A helical minibinder against a Rhizobiaceae head decoration protein

The surface this binder covers on its target, a head decoration protein from Rhizobiaceae, is assembled from distant stretches of the chain. A strand, loop and short helix near the N-terminus lie alongside a loop and strand from further on and the C-terminal helix and strand. Together they present aliphatic side chains mixed with polar and charged ones. Nothing here has been assayed: the structures and all effects on binding come from a model.

The target sequence: MVYTAPKLAGNFVLVEVHEILSRDEYTLKQDAAEYKVGTLVISEYATGAKTGKYVRATQTLVDAEAGADFAVVFDNVDASAADTKAAVFHQLGVVKGANLVLDASITVAETKALLAKQTIKVL

The 67-residue starting binder: SEREEIREFVKEVVTRVKEIRKRFYSAPPASPSPKEKEKFKEMLKTVKKRLREMMDEYGIDVDLDDL

Predicted structure:
């Protein structure tokens, strides 16, 4: 029998102020690579405006879009076939920096600054 | 210090939740229903409990009476 690890989803969350406030459902843009729990995502822009979709955050994207917003993927998501709606943690809480899944271009220190804007403390 | 950082975080959460409450009761196009008001009040109780637990853990004291 395959055993699903009981604490994988949300393993980066240390404090959630309230599920209704802290979590939301975002559209993750199609990507061949799985979005792992803890992945930092950034709002996608096209033609100077948010598309309503989210992609893996990279330093290039952070630098390009001062008005971008962020979230942390709550559970593993397979979006290989299509854009996929998924639970994210986007505000009002405390997260464990060691459990975040960051692109190699982004440090935990940079992530701390970005998430602070959304009242998310990274410890 | 970590205690000071958590104190500031809790204060920021209080501010943010007060803003959410104000928008909830003022939200067009319609006022919230009695059931929606009840759910919102229960949510606020949970928020206050969560903040108090955090404050106890870190030994901080932030006024939550306005929530």
């Amino acid at each position: 029998m395959v055993y699903t690890a009981p604490k994988l989803a949300g393993n980066f969350v240390l404090v959630e102020v309230h599920e209704i406030l802290s979590r939301d459902e975002y559209t993750l843009k199609q990507d061949a690579a799985e979005y792992k729990v803890g992945t930092l995502v950034i709002s996608e822009y096209a033609t100077g405006a948010k598309t309503g979709k989210y992609v893996r955050a990279t330093q290039t994207l952070v630098d390009a879009e001062a008005g971008a917003d962020f979230a942390v993927v709550f559970d593993n998501v397979d979006a290989s076939a299509a854009d996929t709606k998924a639970a994210v943690f986007h505000q009002l809480g405390v997260v464990k920096g060691a459990n975040l899944v960051l692109d190699a271009s982004i440090t935990v220190a940079e992530t701390k600054a970005l998430l602070a804007k959304q009242t998310i403390k990274v410890l | 210090s970590e205690r000071e950082e958590i104190r500031e975080f809790v204060k920021e959460v209080v501010t943010r939740v007060k803003e959410i409450r104000k928008r909830f009761y003022s939200a067009p196009p319609a006022s919230p229903s009695p059931k929606e008001k009840e759910k919102f009040k229960e949510m606020l109780k949970t928020v206050k409990k969560r903040l108090r637990e955090m404050m106890d853990e870190y030994g901080i004291d932030v006024d939550l009476d306005d929530l």

The binder uses two helices. From the first, Phe9 rests on target Gly93, Val94, Thr119 and Lys121, with Glu5 and Arg16 making polar contacts on either side. The second runs along target Val15 to Leu21. Each round alters the baseline, the best design so far, and every change named is in the binder.

Round 1 makes Arg16→Thr in the first helix, where the arginine hydrogen-bonds to target Gln91 and Thr119 and leans on Leu92. The binder bearing this change is predicted to underperform the baseline. Threonine keeps the Leu92 contact and a bond to Thr119, but the Gln91 bond goes, and binder Glu12 lets go of Thr119. The shorter side chain probably cannot span these polar partners. Arginine stays.

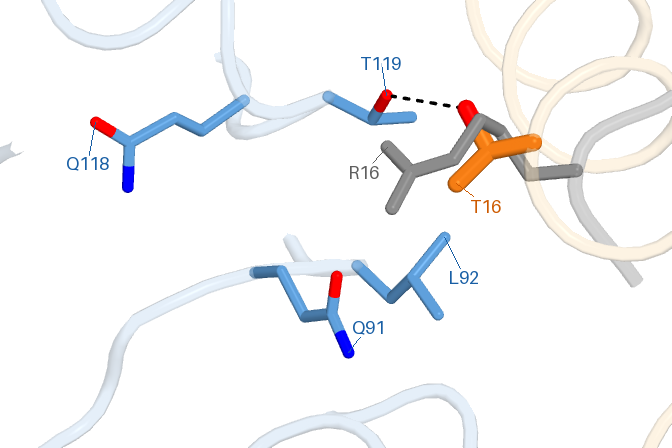
Arg16→Thr beside target Gln91, Leu92, Gln118 and Thr119, with the old side chain gray, the new one orange and target residues blue. The close-ups each come from a single predicted structure, whose polar contacts are dashed; the text counts only contacts that most of the models share.

Round 2 tries Met43→Ile in the second helix, where methionine lies against target His18 and Leu21. According to the structural model, this increases binding. Isoleucine keeps both contacts and adds target Ile20, so a compact, branched side chain seems to suit this greasy patch. Elsewhere, binder Ile6 reaches target Lys121 and binder Arg50 reaches target Val17, while Glu12 and Arg16 lose their hydrogen bonds to Thr119. This becomes the baseline.

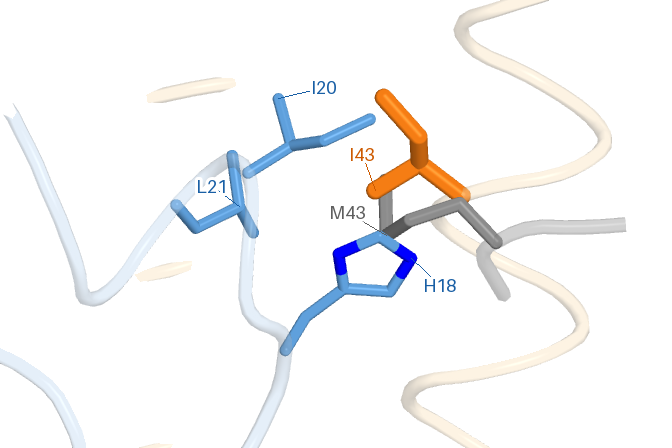
Met43→Ile with target His18, Ile20 and Leu21.

Round 3 combines Phe9→His, Arg16→His and Arg50→Ile. Phe9 sits on the patch around target Gly93; Arg16 bonds to target Gln91 and touches Leu92 and Gln118; Arg50 bonds to the backbone of target Glu16 and touches Val17. Taken together, the changes appear in the model to disfavor binding strongly. The binder adopts a different pose, with His9 at target Gln91, Gln118 and Thr119, His16 without a steady partner, and Ile50 on target Val17, Leu92 and Gly93. No single change can be blamed, and none is kept.

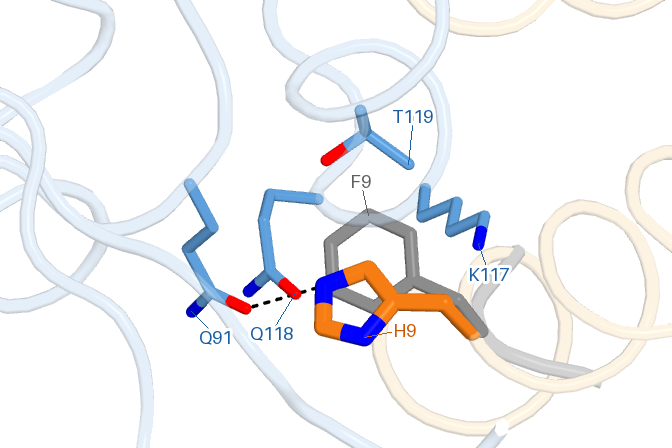
Phe9→His with target Gln91, Lys117, Gln118 and Thr119, the old binder superimposed on the new pose.

Round 4 makes Met54→Leu in the second helix, where methionine touches target Val15. The leucine variant is predicted to outperform the baseline and replaces it. The partner is still Val15, while binder Glu5 gains a salt bridge to target Lys112 and Ile6 leaves Lys121. A less flexible side chain may seat the helix better, though the local contacts do not show why.

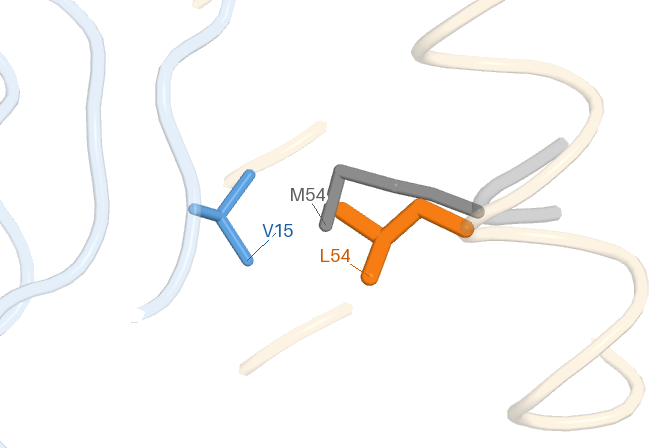
Met54→Leu with target Val15.

Round 5 tests Ala30→Ser in the loop between the helices, where alanine has no lasting contact with the target. The model leaves binding essentially unaffected. Serine finds no partner either, presumably being too far from the surface, and alanine stays.

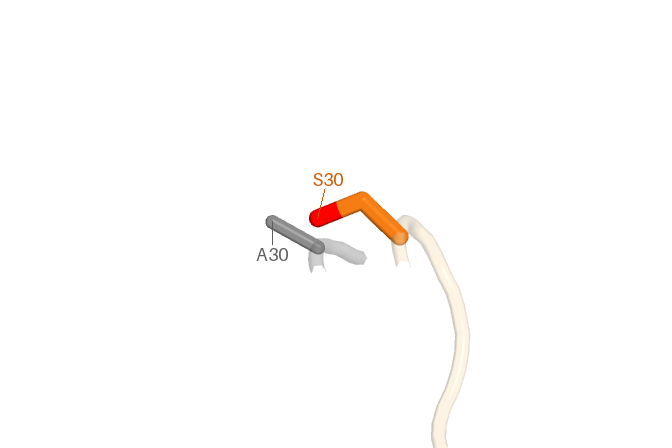
Ala30→Ser, with no target residue near enough to draw.

Round 6 makes Val47→Ala in the second helix, where valine rests on target Val17 and His18. On its own, the change appears binding-neutral in the prediction. Alanine only grazes those residues, suggesting that the valine's extra bulk contributes little on balance. The baseline is unchanged.

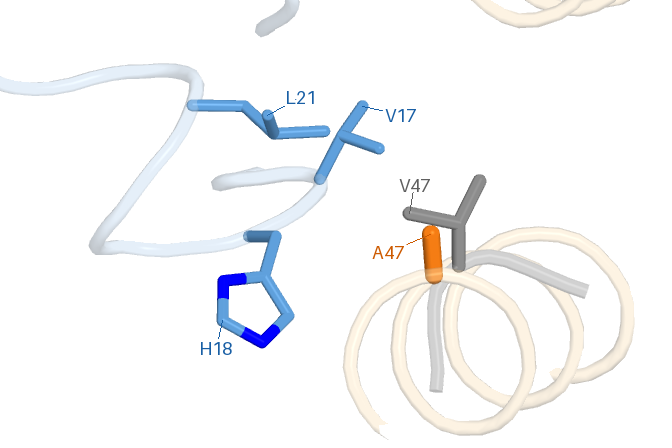
Val47→Ala with target Val17, His18 and Leu21.

Round 7 tries Phe9→Met. In the current baseline the ring lies among target Val17, Leu92, Gly93, Val94, Thr119 and Lys121. The methionine variant is predicted to fall far below the baseline. It merely brushes Gly93, Val94, Thr119 and Lys121. Glycine has no side chain and so leaves backbone exposed, which a flat ring probably covers much better than a thin, flexible chain can. Phenylalanine stays.

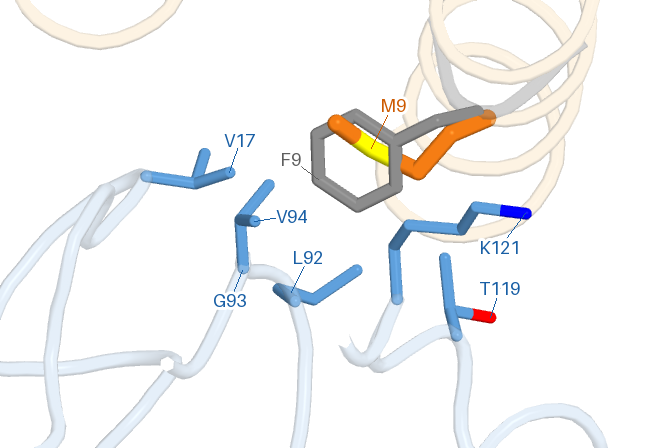
Phe9→Met among target Val17, Leu92, Gly93, Val94, Thr119 and Lys121.

Round 8 makes Glu12→Tyr in the first helix, where glutamate now only skims target Ala116 and Thr119. According to the model, this decreases binding, and it is dropped. Tyrosine makes just a glancing contact with Thr119. The large ring may be awkward at this rim, but the contacts offer no clear explanation.

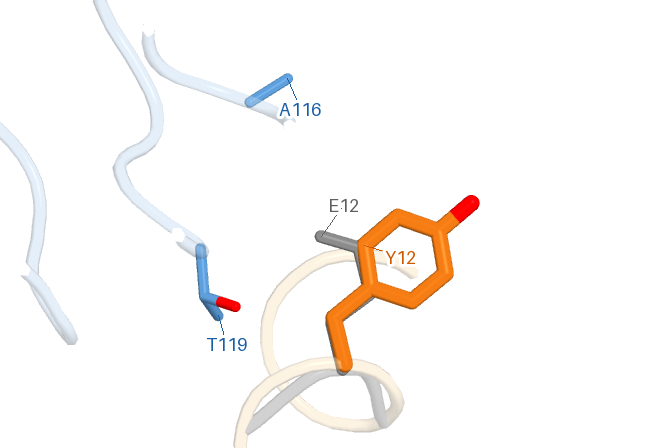
Glu12→Tyr with target Ala116 and Thr119.

Round 9 tries Phe9→Pro, again replacing the ring that covers target Gly93 and its neighbors. Taken alone, this appears to disfavor binding severely in the model, which cannot place the binder with confidence. Proline removes the aromatic surface and lacks the amide hydrogen a helix needs, so it probably harms both packing and fold. The baseline stands.

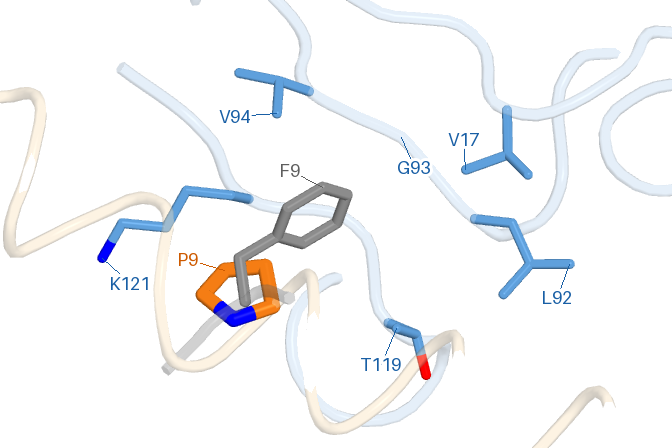
Phe9→Pro with target Val17, Leu92, Gly93, Val94, Thr119 and Lys121.

Round 10 makes Val17→Tyr in the binder's first helix, where valine lightly touches target Leu92. The resulting binder is predicted to do far worse than the baseline. Tyrosine reaches target Leu21, and binder Arg16 regains its bond to Thr119. Those gains do not explain the loss; perhaps the ring crowds a space sized for valine. It is not kept.

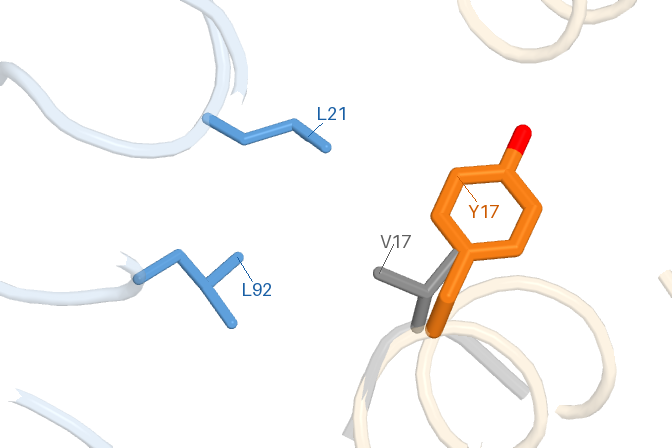
Binder Val17→Tyr with target Leu21 and Leu92.

Round 11 combines Val13→Ala, Thr15→Ala and Val47→Ala. Binder Val13 rests on target Val17 and Leu92, Thr15 has no steady partner, and Val47 lies on target Val17 and His18. The model has this set increasing binding, and all three enter the baseline. Ala13 grazes target Leu92 and Thr119, Ala15 stays clear, and Ala47 grazes target Val17, His18 and Leu21. Meanwhile binder Glu5 gains target Leu123, Ile6 gains Val94, and Arg16 picks up Gln118. Smaller side chains may let the helices settle closer, and alanine favors helix formation. Val47→Ala was neutral alone, but how the credit divides here is unknown.

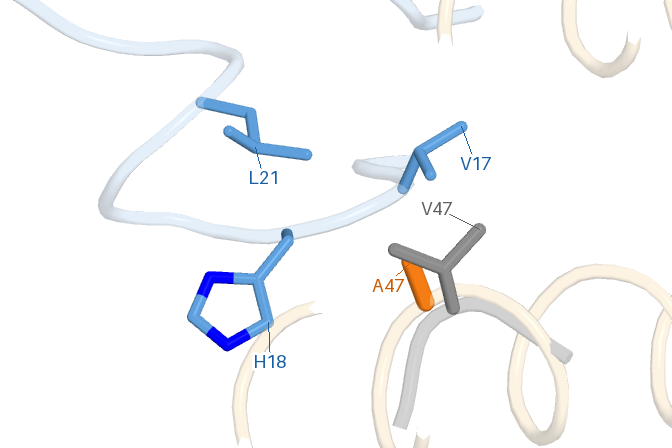
Val47→Ala with target Val17, His18 and Leu21.

Round 12 tests Glu12→Leu, the glutamate still barely reaching target Ala116 and Thr119. By itself, this looks neutral for predicted binding. Leucine only brushes Thr119. The charge therefore seems dispensable, although neither leucine nor tyrosine finds useful packing here. Glutamate stays.

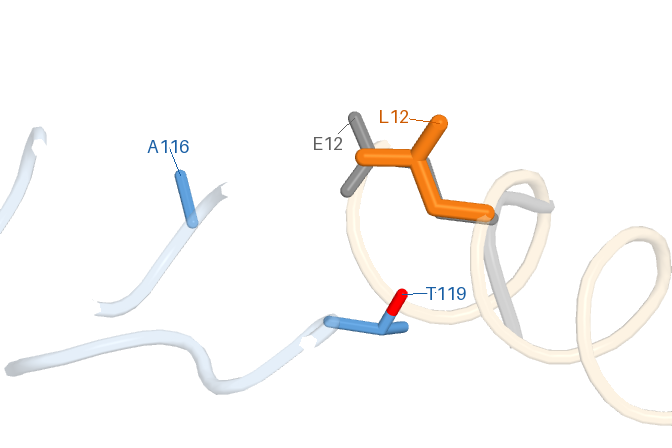
Glu12→Leu with target Ala116 and Thr119.

Round 13 combines Glu5→Gln, Phe9→Tyr and Arg50→Gln. Glu5 forms salt bridges with target Lys112 and Lys121 and touches Leu123, Phe9 covers the Gly93 patch, and Arg50 lies on target Val17. This binder is predicted to underperform the baseline by a wide margin. Gln5 has a hydrogen bond to Lys121 in place of the salt bridges, Tyr9 bonds to the backbone of target Gly93 and Thr119, and Gln50 touches target Val15 and Val17. Binder Ile6 loses Val94. The missing charge pairs are a plausible cost, but the changes are confounded, and all are discarded.

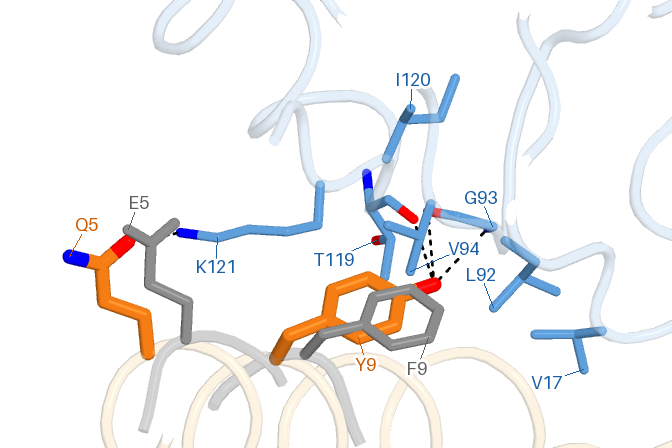
Phe9→Tyr and Glu5→Gln with target Val17, Leu92, Gly93, Val94, Thr119, Ile120 and Lys121.

Round 14 makes Phe9→Tyr alone, at the ring that spans target Val17, Leu92, Gly93, Val94, Thr119 and Lys121. According to the model, binding decreases, though less than in round 13, so phenylalanine stays. Tyrosine again bonds to the Gly93 and Thr119 backbone and adds target Ile120, but leaves target Val17 and Leu92. Binder Glu5 loses Lys112 and Leu123, and Ile6 trades Val94 for Leu123. Accommodating the hydroxyl seems to shift the ring and its helix, costing more than the new bonds return. The comparison also suggests that Gln5, Gln50 or both added to the previous round's loss.

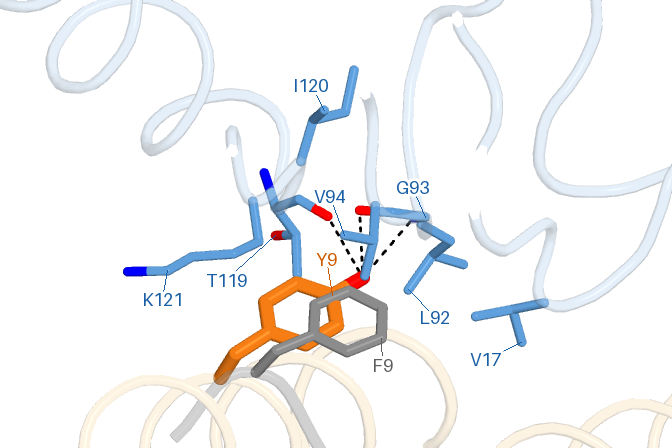
Phe9→Tyr with target Val17, Leu92, Gly93, Val94, Thr119, Ile120 and Lys121.

Round 15 combines Glu12→Leu, Ala30→Ser and Lys41→Arg. Glu12 skims target Ala116 and Thr119, while Ala30 in the loop and Lys41 in the second helix have no steady partners. As a group, the changes appear binding-neutral in the model. Leu12 grazes Thr119 and the others remain uninvolved, consistent with rounds 5 and 12. None is carried forward.

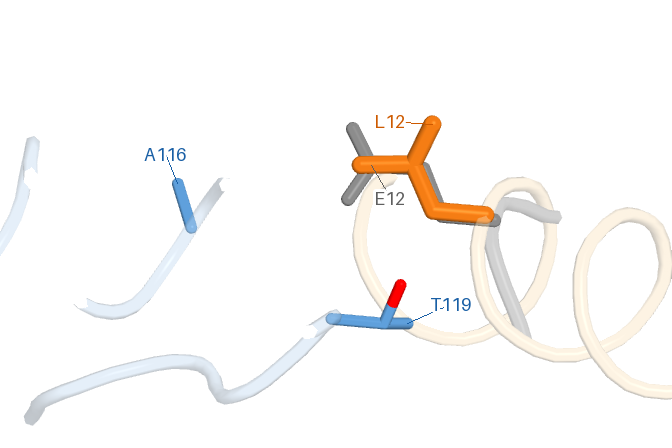
Glu12→Leu beside target Ala116 and Thr119.

Round 16 makes Glu42→Ser at a second-helix position with no regular target contact. The serine variant is predicted to perform like the baseline, which stands. Serine makes no contact either, so this charge probably has little bearing on the interface.

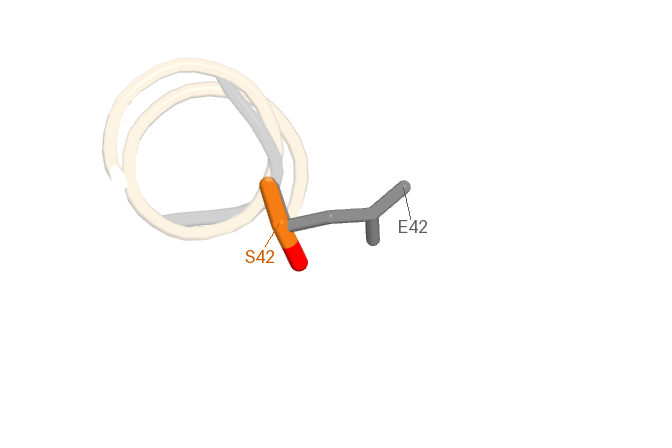
Glu42→Ser, with no target residue within drawing range.

Round 17 tries Pro29→Asp in the loop, where proline does not engage the target. In the structural model, binding is about the same. Aspartate also stays clear, and the loop seems to tolerate both the charge and the added flexibility. Proline is retained.

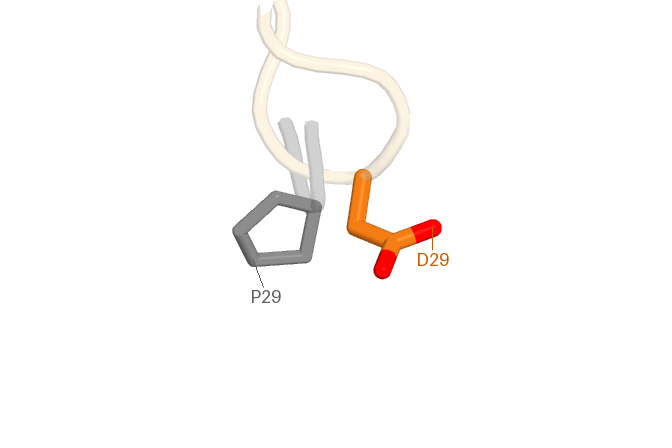
Pro29→Asp, with no target residue close enough to show.

Round 18 makes Arg7→Glu in the first helix, where arginine has no steady target partner. Taken on its own, the charge reversal appears neutral for computed binding. Glutamate likewise finds no partner, probably because this position points away from the interface. Arginine stays.

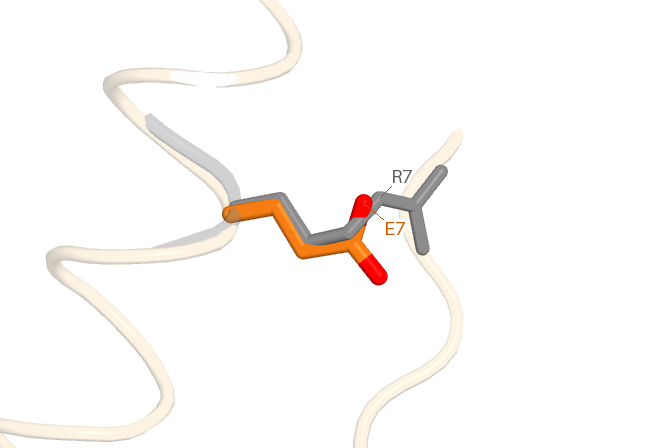
Arg7→Glu, with no target residue nearby to draw.

The best design overall is the one from round 11, carrying Val13→Ala, Thr15→Ala, Met43→Ile, Val47→Ala and Met54→Leu. It is predicted to bind far better than the starting design, and its interface is modelled with confidence.

Its sequence: SEREEIREFVKEAVARVKEIRKRFYSAPPASPSPKEKEKFKEILKTAKKRLRELMDEYGIDVDLDDL

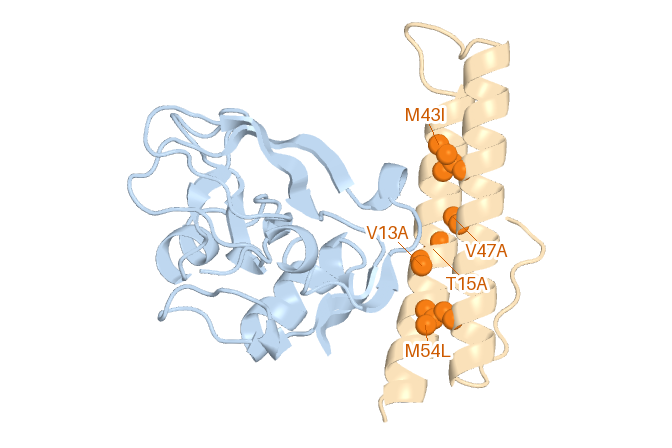
The final complex, with the target pale blue, the binder pale orange and side chains that differ from the start as orange spheres.

What the predictions favor on this target is, above all, phenylalanine at binder position 9, lying over target Gly93 among Val17, Leu92, Val94, Thr119 and Lys121. Even tyrosine does worse there, and methionine and proline do much worse. They favor long polar side chains to either side: arginine at 16 to reach target Gln91 and, less certainly since it was never changed alone, glutamate at 5 for target Lys112 and Lys121. Nearby, binder Glu2 rests on target Leu123 and Ile6 on Val94.

Along the second helix, the predictions prefer branched aliphatic residues to methionine: isoleucine at 43 against target His18, Ile20 and Leu21, and leucine at 54 against target Val15. Between them, binder Thr46 touches target His18, while Arg50 and Leu51 cover target Val17. Alanines at binder positions 13, 15 and 47 are favored as a set. Tyrosine is best avoided at 12 and especially at 17, where valine suffices against target Leu92. The changes tried at 7, 29, 30, 41 and 42, all away from the contact surface, make little difference to predicted binding.